Client: The target is a phage protein from Lactobacillaceae.

Target sequence: MKNNSGADKMFNYSTYQTLPDALTFEQALALYNQIHIPEAENDADFNELWQDVVRSAVTYVADRNQWQLMTTTEKAAFDHRRTLDHNSYMATVVALGRYCNRQWQVDWLPLLGTPEQNRKRFGDFAGYLVLFGNLAAR

Starting antibody Fv: VH: EVQLEESGGGLVTPGGSLRLSCAASGYDFDSFFSSWVRQTPEKRLEWVAFIFHDGILTSYPDTVKGRFTISRDDAKNTLYLQMSSLQSEDTAMYYCTRDTLYSARYWGRGTTLTVSS VL: QAVVTQESALTTSPGETVTLTCRSSTGAVTEGHDANWVQEKPDHLFTGLIGAANSRFAGVPVRFSGSLIGGKAALTITGAQTEDEAIYFCALRYDNLRVFGGGTKLTVL

Computed backbone of the complex, before any changes:
């Protein structure tokens, strides 16, 4: 049964307001596995949405790494782009999470929280996705 | 099967207003980003509006900013383009697209807007 | 205002390899420009081929490939077919804006 009327899948969003600022490696791996269910492997729309997540994560992580090496003047000029790419990445994650919930009643998005309150947790997940890709490439 | 069908085009005098609609089907409209792209009589493509899945984040080039508004009604699976202060340069075939963040893979067949005195 | 430039026209023959290019007025095209390629066939039939510079969409023939080379985005058709005769547009992302090139008319004779 895919439709639980929402009762068993309803998360209390007030709980996410107390989430730790950081996402751990173990939490990122658990989240990754909850995203990649068997039903998703052959779903073309999931694959497009997942590619958005991965590519925007790579872009944001690259921005973040460059930003850390910049002078104060360079940071001021670059902050608009870094913030735009962070917001775009978070939007792709939310889109994928809503898709998975509507398609398969799987609700993993609350593990990250909300873009408004948990920007760091979303950013940490992007960092882990890049790490996962590097390890798979070796 | 992804399908996008634009409507609402027509003939408008300069300064006029018109709303375009795009009916989406064959996919989970709520989960995807959308755009309006126009092709001018000179065959140039111009992106004119982009909207995120949540309906909150939108983006426009300077050429239409302040005159065009993209919106979406997820309950009706419909994308809109509200156009005002239309000028002859807005004459084009208008397409809606299903977007990912990085690309517009699926396009409708377009609806024609002509702005002429 | 960024300008995106493509060859206006190219001619090839069936079986040949042809490469279309896409150049930015702001400098080298990088992965951050999220180059994408769109095909227009008669009558006003638009289809996306490639996103993020090199990612072919499902169902697009494998003879189409995208790359970044020589500071440009490139669309390569390996073993062109007569049905590939079309107009090809590239688009580049600049922050939250997207800019199309003028399109390349590909003739396959």

Consultant: The structures and effects discussed here are a model's predictions, plausible but never measured.

Client: Numbering each chain sequentially, what does VH D30W/F32V/R98K do? D30 rests against target R102, F32 against target D45 and L49, and VH R98 pairs with target D45 and E48.

Consultant: It brings a large predicted loss. The design has no reliable pose, so neither the new contacts nor each swap's share can be judged.

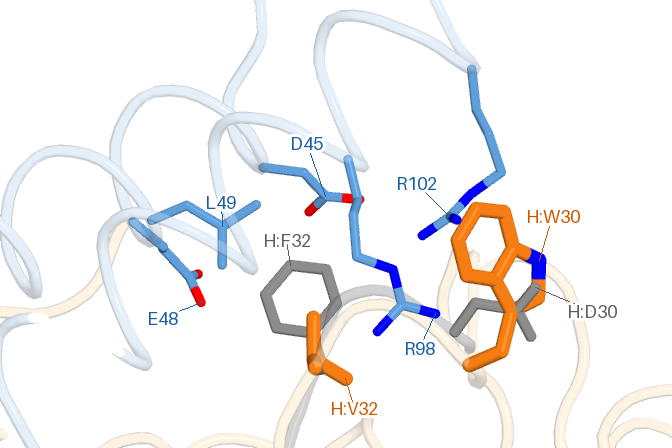
VH D30W and F32V, overlaid on the earlier pose near target D45, L49 and R102, with old side chains gray, new ones orange and target residues blue. In every panel, a dashed line is a polar contact in that particular model; only those that persist from model to model count as bonds in the text.

Client: What about VL D34N? This aspartate has no stable target contact.

Consultant: Predicted binding is unchanged. The asparagine finds no partner either, so the charge seems dispensable.

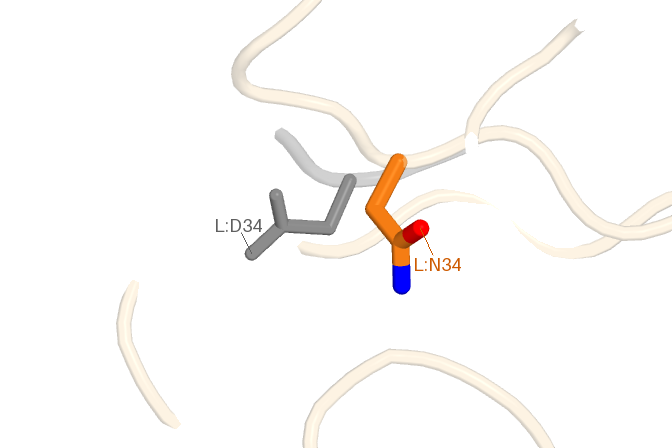
VL D34N, with no target residue close enough to show.

Client: And VH S31I? The serine touches target Y99 and hydrogen-bonds to R102.

Consultant: That is a predicted gain, and the design becomes the template. Isoleucine nestles against target A95, R98, Y99 and R102. Covering the alanine, the ring and the arginines' hydrocarbon stems probably outweighs the lost hydrogen bond.

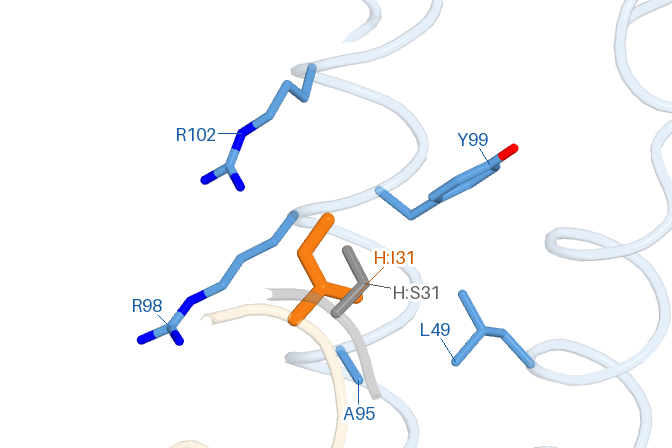
VH S31I beside target A95, R98, Y99 and R102.

Client: VH F32L/F33M with VL F57N? These phenylalanines respectively meet target D45 and L49, touch A91, and graze E48.

Consultant: Predicted binding is sharply reduced. The leucine only brushes target L49, the methionine only brushes T92, and the asparagine makes no lasting contact. The VH rings may fill space that slimmer side chains cannot, though no swap is isolated.

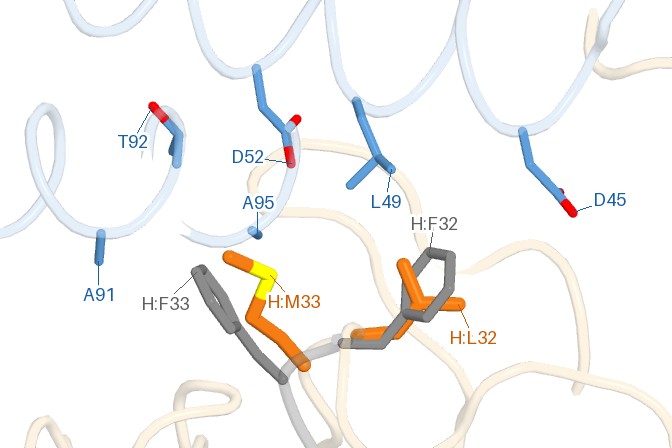
VH F32L and F33M near target D45, L49, A91 and T92.

Client: VL S55R, replacing a hydrogen bond to target R55?

Consultant: Predicted binding holds steady. The arginine lies against target Q51 instead, apparently an even trade.

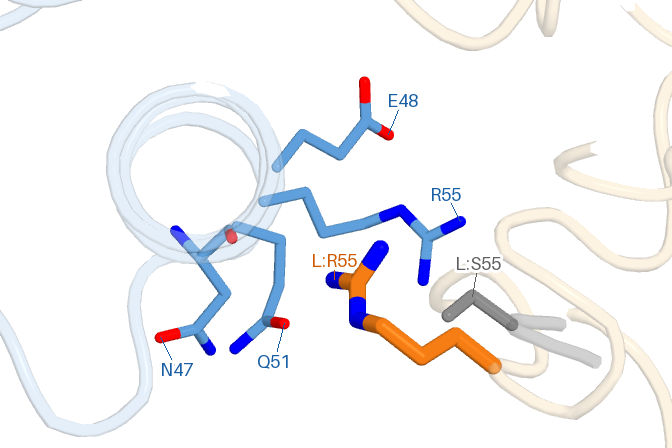
VL S55R near target Q51 and R55.

Client: VL N96Y? The asparagine contacts target L84.

Consultant: Predicted binding is improved, making this the template. Tyrosine covers target L84 and S88 and hydrogen-bonds to D85 and S88. A ring with a polar tip likely suits this mixed patch.

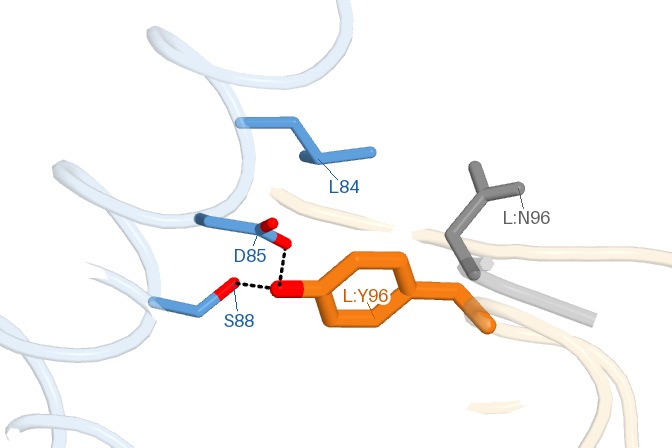
VL N96Y with target L84, D85 and S88.

Client: VH D30R? Here the aspartate forms a salt bridge with target R102, and its backbone bonds to target R98.

Consultant: The result is a predicted loss. The new arginine scarcely reaches target R98, and although VH D28 takes up pairing with target R102, a positive charge beside those arginines is probably unfavorable.

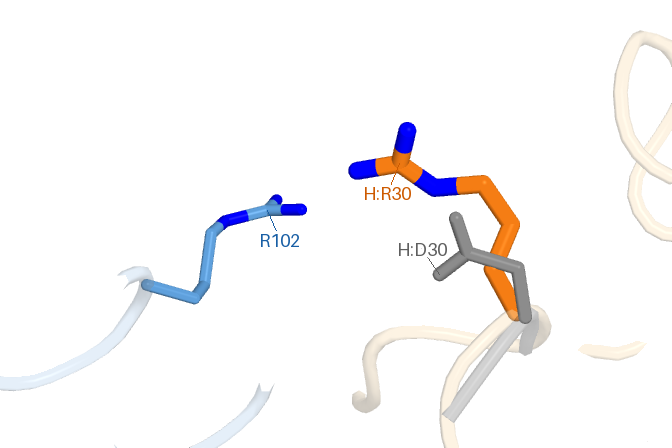
VH D30R beside target R102.

Client: VH I31S/H53D with VL S55R? I31 contacts target L49, A95, R98, Y99 and R102. H53 touches target A91, V94 and A95, bonding to A91's backbone and to R98. VL S55 now bonds to target Q51.

Consultant: Together they give a large predicted loss. The serine keeps only target Y99, the aspartate pairs with target R98 but leaves A91 and V94, and the arginine holds Q51 while approaching the like-charged target R55. Undoing the earlier isoleucine gain probably contributes.

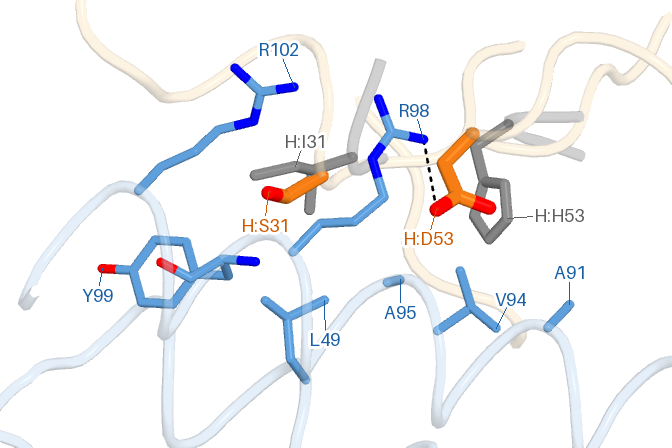
VH I31S and H53D near target A91, V94, A95, R98 and Y99.

Client: VH L101Y? The leucine touches target T92, with a backbone hydrogen bond to D52.

Consultant: Predicted binding is greatly reduced. Tyrosine keeps both and adds contact with target D52 and S88, so the contacts don't explain it. Perhaps the rigid ring is too bulky here.

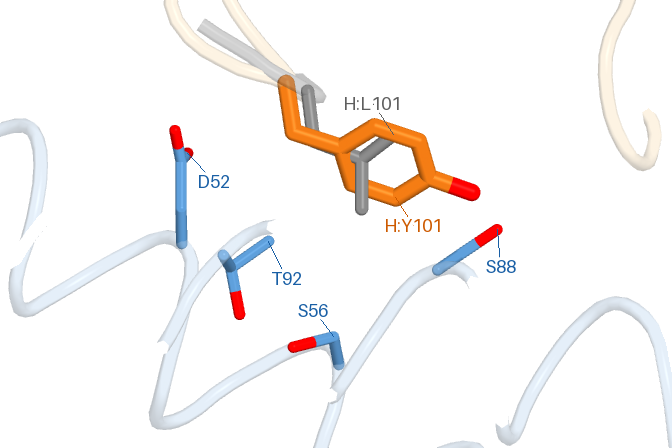
VH L101Y among target D52, S88 and T92.

Client: VH L101M/Y102S with VL D34T? L101 sits as before, and Y102 lies along target D52, R55 and S56, bonding to S56's backbone. In this template VL D34 forms a salt bridge with target R55.

Consultant: There is no real predicted change. Methionine preserves the leucine's contacts, serine hydrogen-bonds to target D52, and threonine touches target R55. A flexible chain seems acceptable at VH 101, although the swaps could offset one another.

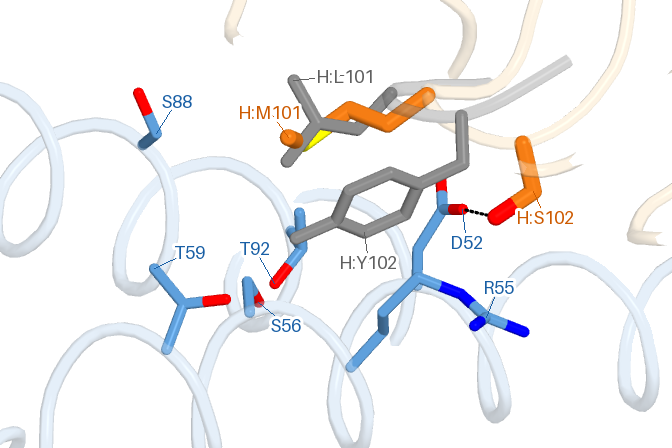
VH L101M and Y102S near target D52, R55, S56 and T92.

Client: VH F32Y/F52W with VL D34Y? F32 meets target D45 and L49, F52 meets target S88 and A91, and D34 pairs with target R55.

Consultant: Predicted binding is reduced. VH Y32 keeps only target L49, the tryptophan extends to target N87, and VL Y34 touches target R55 and bonds to T59. VH I31 and H53 each give up some contact, so the added bulk may disturb the fit.

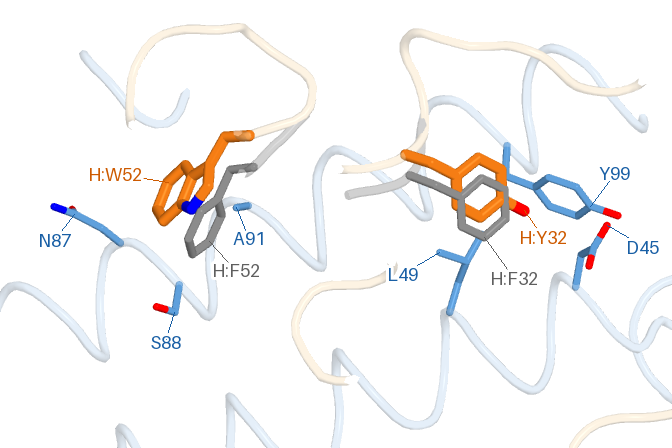
VH F32Y and F52W near target L49, N87, S88 and A91.

Client: VH Y102G alone, removing the ring from target D52, R55 and S56?

Consultant: It leaves predicted binding about the same. The glycine backbone bonds to target D52, and VH S103 bonds to target E48. These may compensate, or the ring may contribute little.

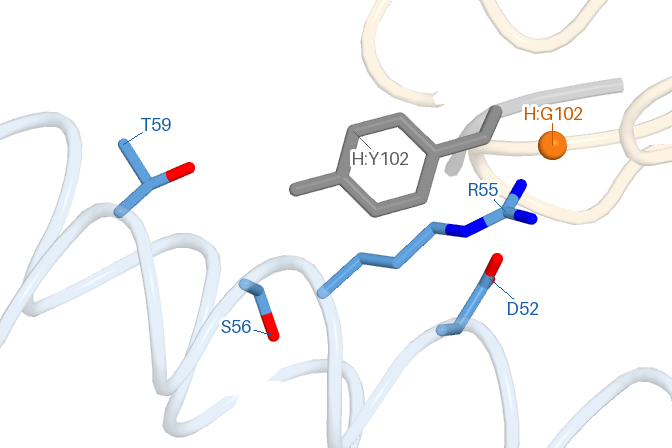
VH Y102G near target D52, R55 and S56.

Client: VL D34Q, at the salt bridge to target R55?

Consultant: Predicted binding is essentially unchanged. Glutamine only skims that arginine, suggesting the bridge is worth little.

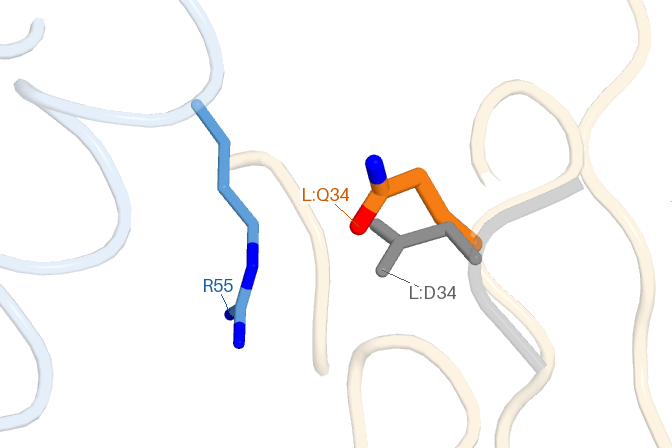
VL D34Q beside target R55.

Client: VH F32Y/H53N/Y102G? F32 touches target D45 and L49, H53 spans target A91, V94, A95 and R98, and Y102 covers target D52, R55 and S56.

Consultant: This yields a predicted gain, and all three swaps enter the template. Tyrosine touches target L49, asparagine keeps just the bond to target A91's backbone, and the glycine backbone bonds to target D52. Nearby, VH F33 gains target T92 and VH S103 gains target E48. Smaller side chains may let the loops settle better, but Y102G alone is neutral and F32Y also appears in a losing design, so credit stays with the combination.

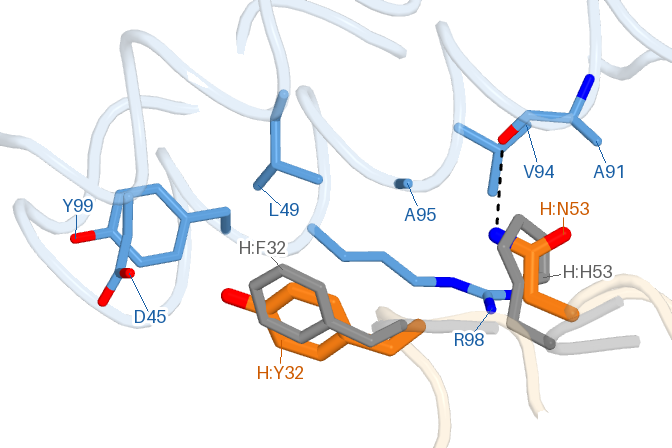
VH F32Y and H53N near target L49, A91, V94 and A95.

Client: VL F57G? That ring only grazes target E48.

Consultant: The prediction stays level. Glycine makes no stable contact, and the ring probably adds little at the interface's edge.

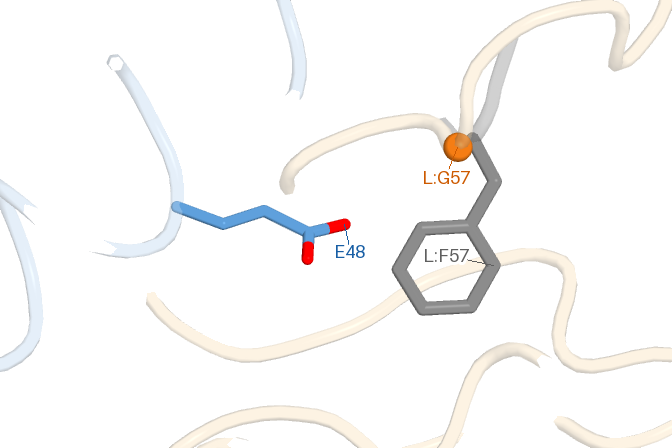
VL F57G near target E48.

Client: VH I31V? The isoleucine now sits against target A95, R98 and Y99.

Consultant: Predicted binding is much the same. Valine keeps those contacts and touches target L49, so either branched hydrophobic residue seems to serve. The template keeps isoleucine.

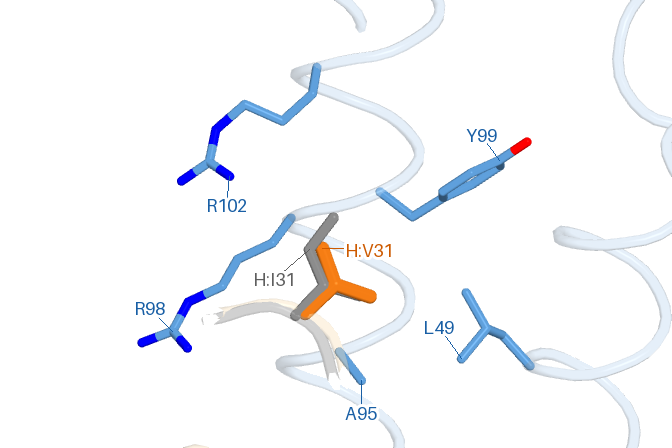
VH I31V among target L49, A95, R98 and Y99.

Client: VH N53W? The asparagine hydrogen-bonds to target A91's backbone.

Consultant: That gives a predicted loss. Tryptophan keeps the bond and leans on target A91, V94 and R98, but VH F33 loses target A91, and VH D28 and T100 also lose contacts. The large ring may displace its neighbors.

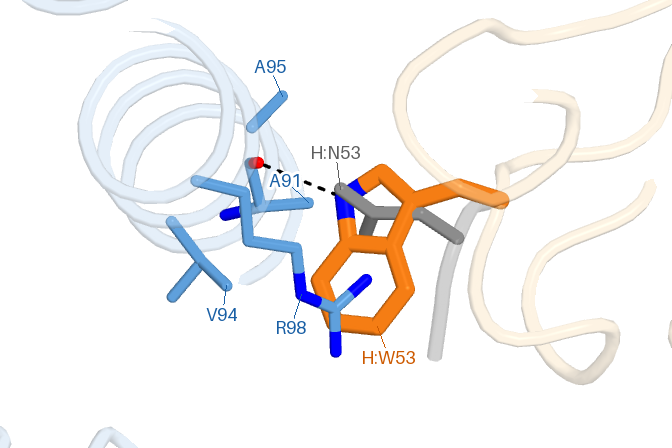
VH N53W beside target A91, V94, A95 and R98.

Client: Which design is best overall?

Consultant: The template carrying VH S31I/F32Y/H53N/Y102G and VL N96Y. It shows a large predicted gain over the start, with a confidently modelled interface.

Its sequence: VH: EVQLEESGGGLVTPGGSLRLSCAASGYDFDIYFSSWVRQTPEKRLEWVAFIFNDGILTSYPDTVKGRFTISRDDAKNTLYLQMSSLQSEDTAMYYCTRDTLGSARYWGRGTTLTVSS VL: QAVVTQESALTTSPGETVTLTCRSSTGAVTEGHDANWVQEKPDHLFTGLIGAANSRFAGVPVRFSGSLIGGKAALTITGAQTEDEAIYFCALRYDYLRVFGGGTKLTVL

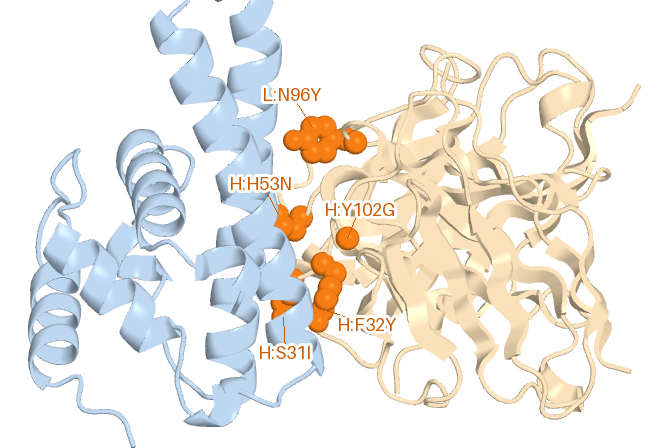
The final complex, with the target pale blue, the binder pale orange and side chains that differ from the start as orange spheres.

Client: What does this target want from a binder?

Consultant: The clearest predicted preferences are a branched hydrophobic residue at VH 31, against target A95, R98 and Y99, and tyrosine at VL 96, over target L84, D85 and S88. The predictions also favor aspartate at VH 30 facing target R102, and leucine or perhaps methionine at VH 101 by target D52 and T92.

Less certainly, they favor rings at VH 32 and 33, over target L49, A91 and T92, and a compact hydrogen-bond donor at VH 53 for target A91's backbone. VH R98 and R105 pair with target D45 in the best design, though neither is varied alone. VH 102 and VL 34, 55 and 57 look tolerant.

Avoid arginine at VH 30, tryptophan at VH 53 and tyrosine at VH 101. At those last two positions, predicted binding falls even though the larger ring touches more of the target.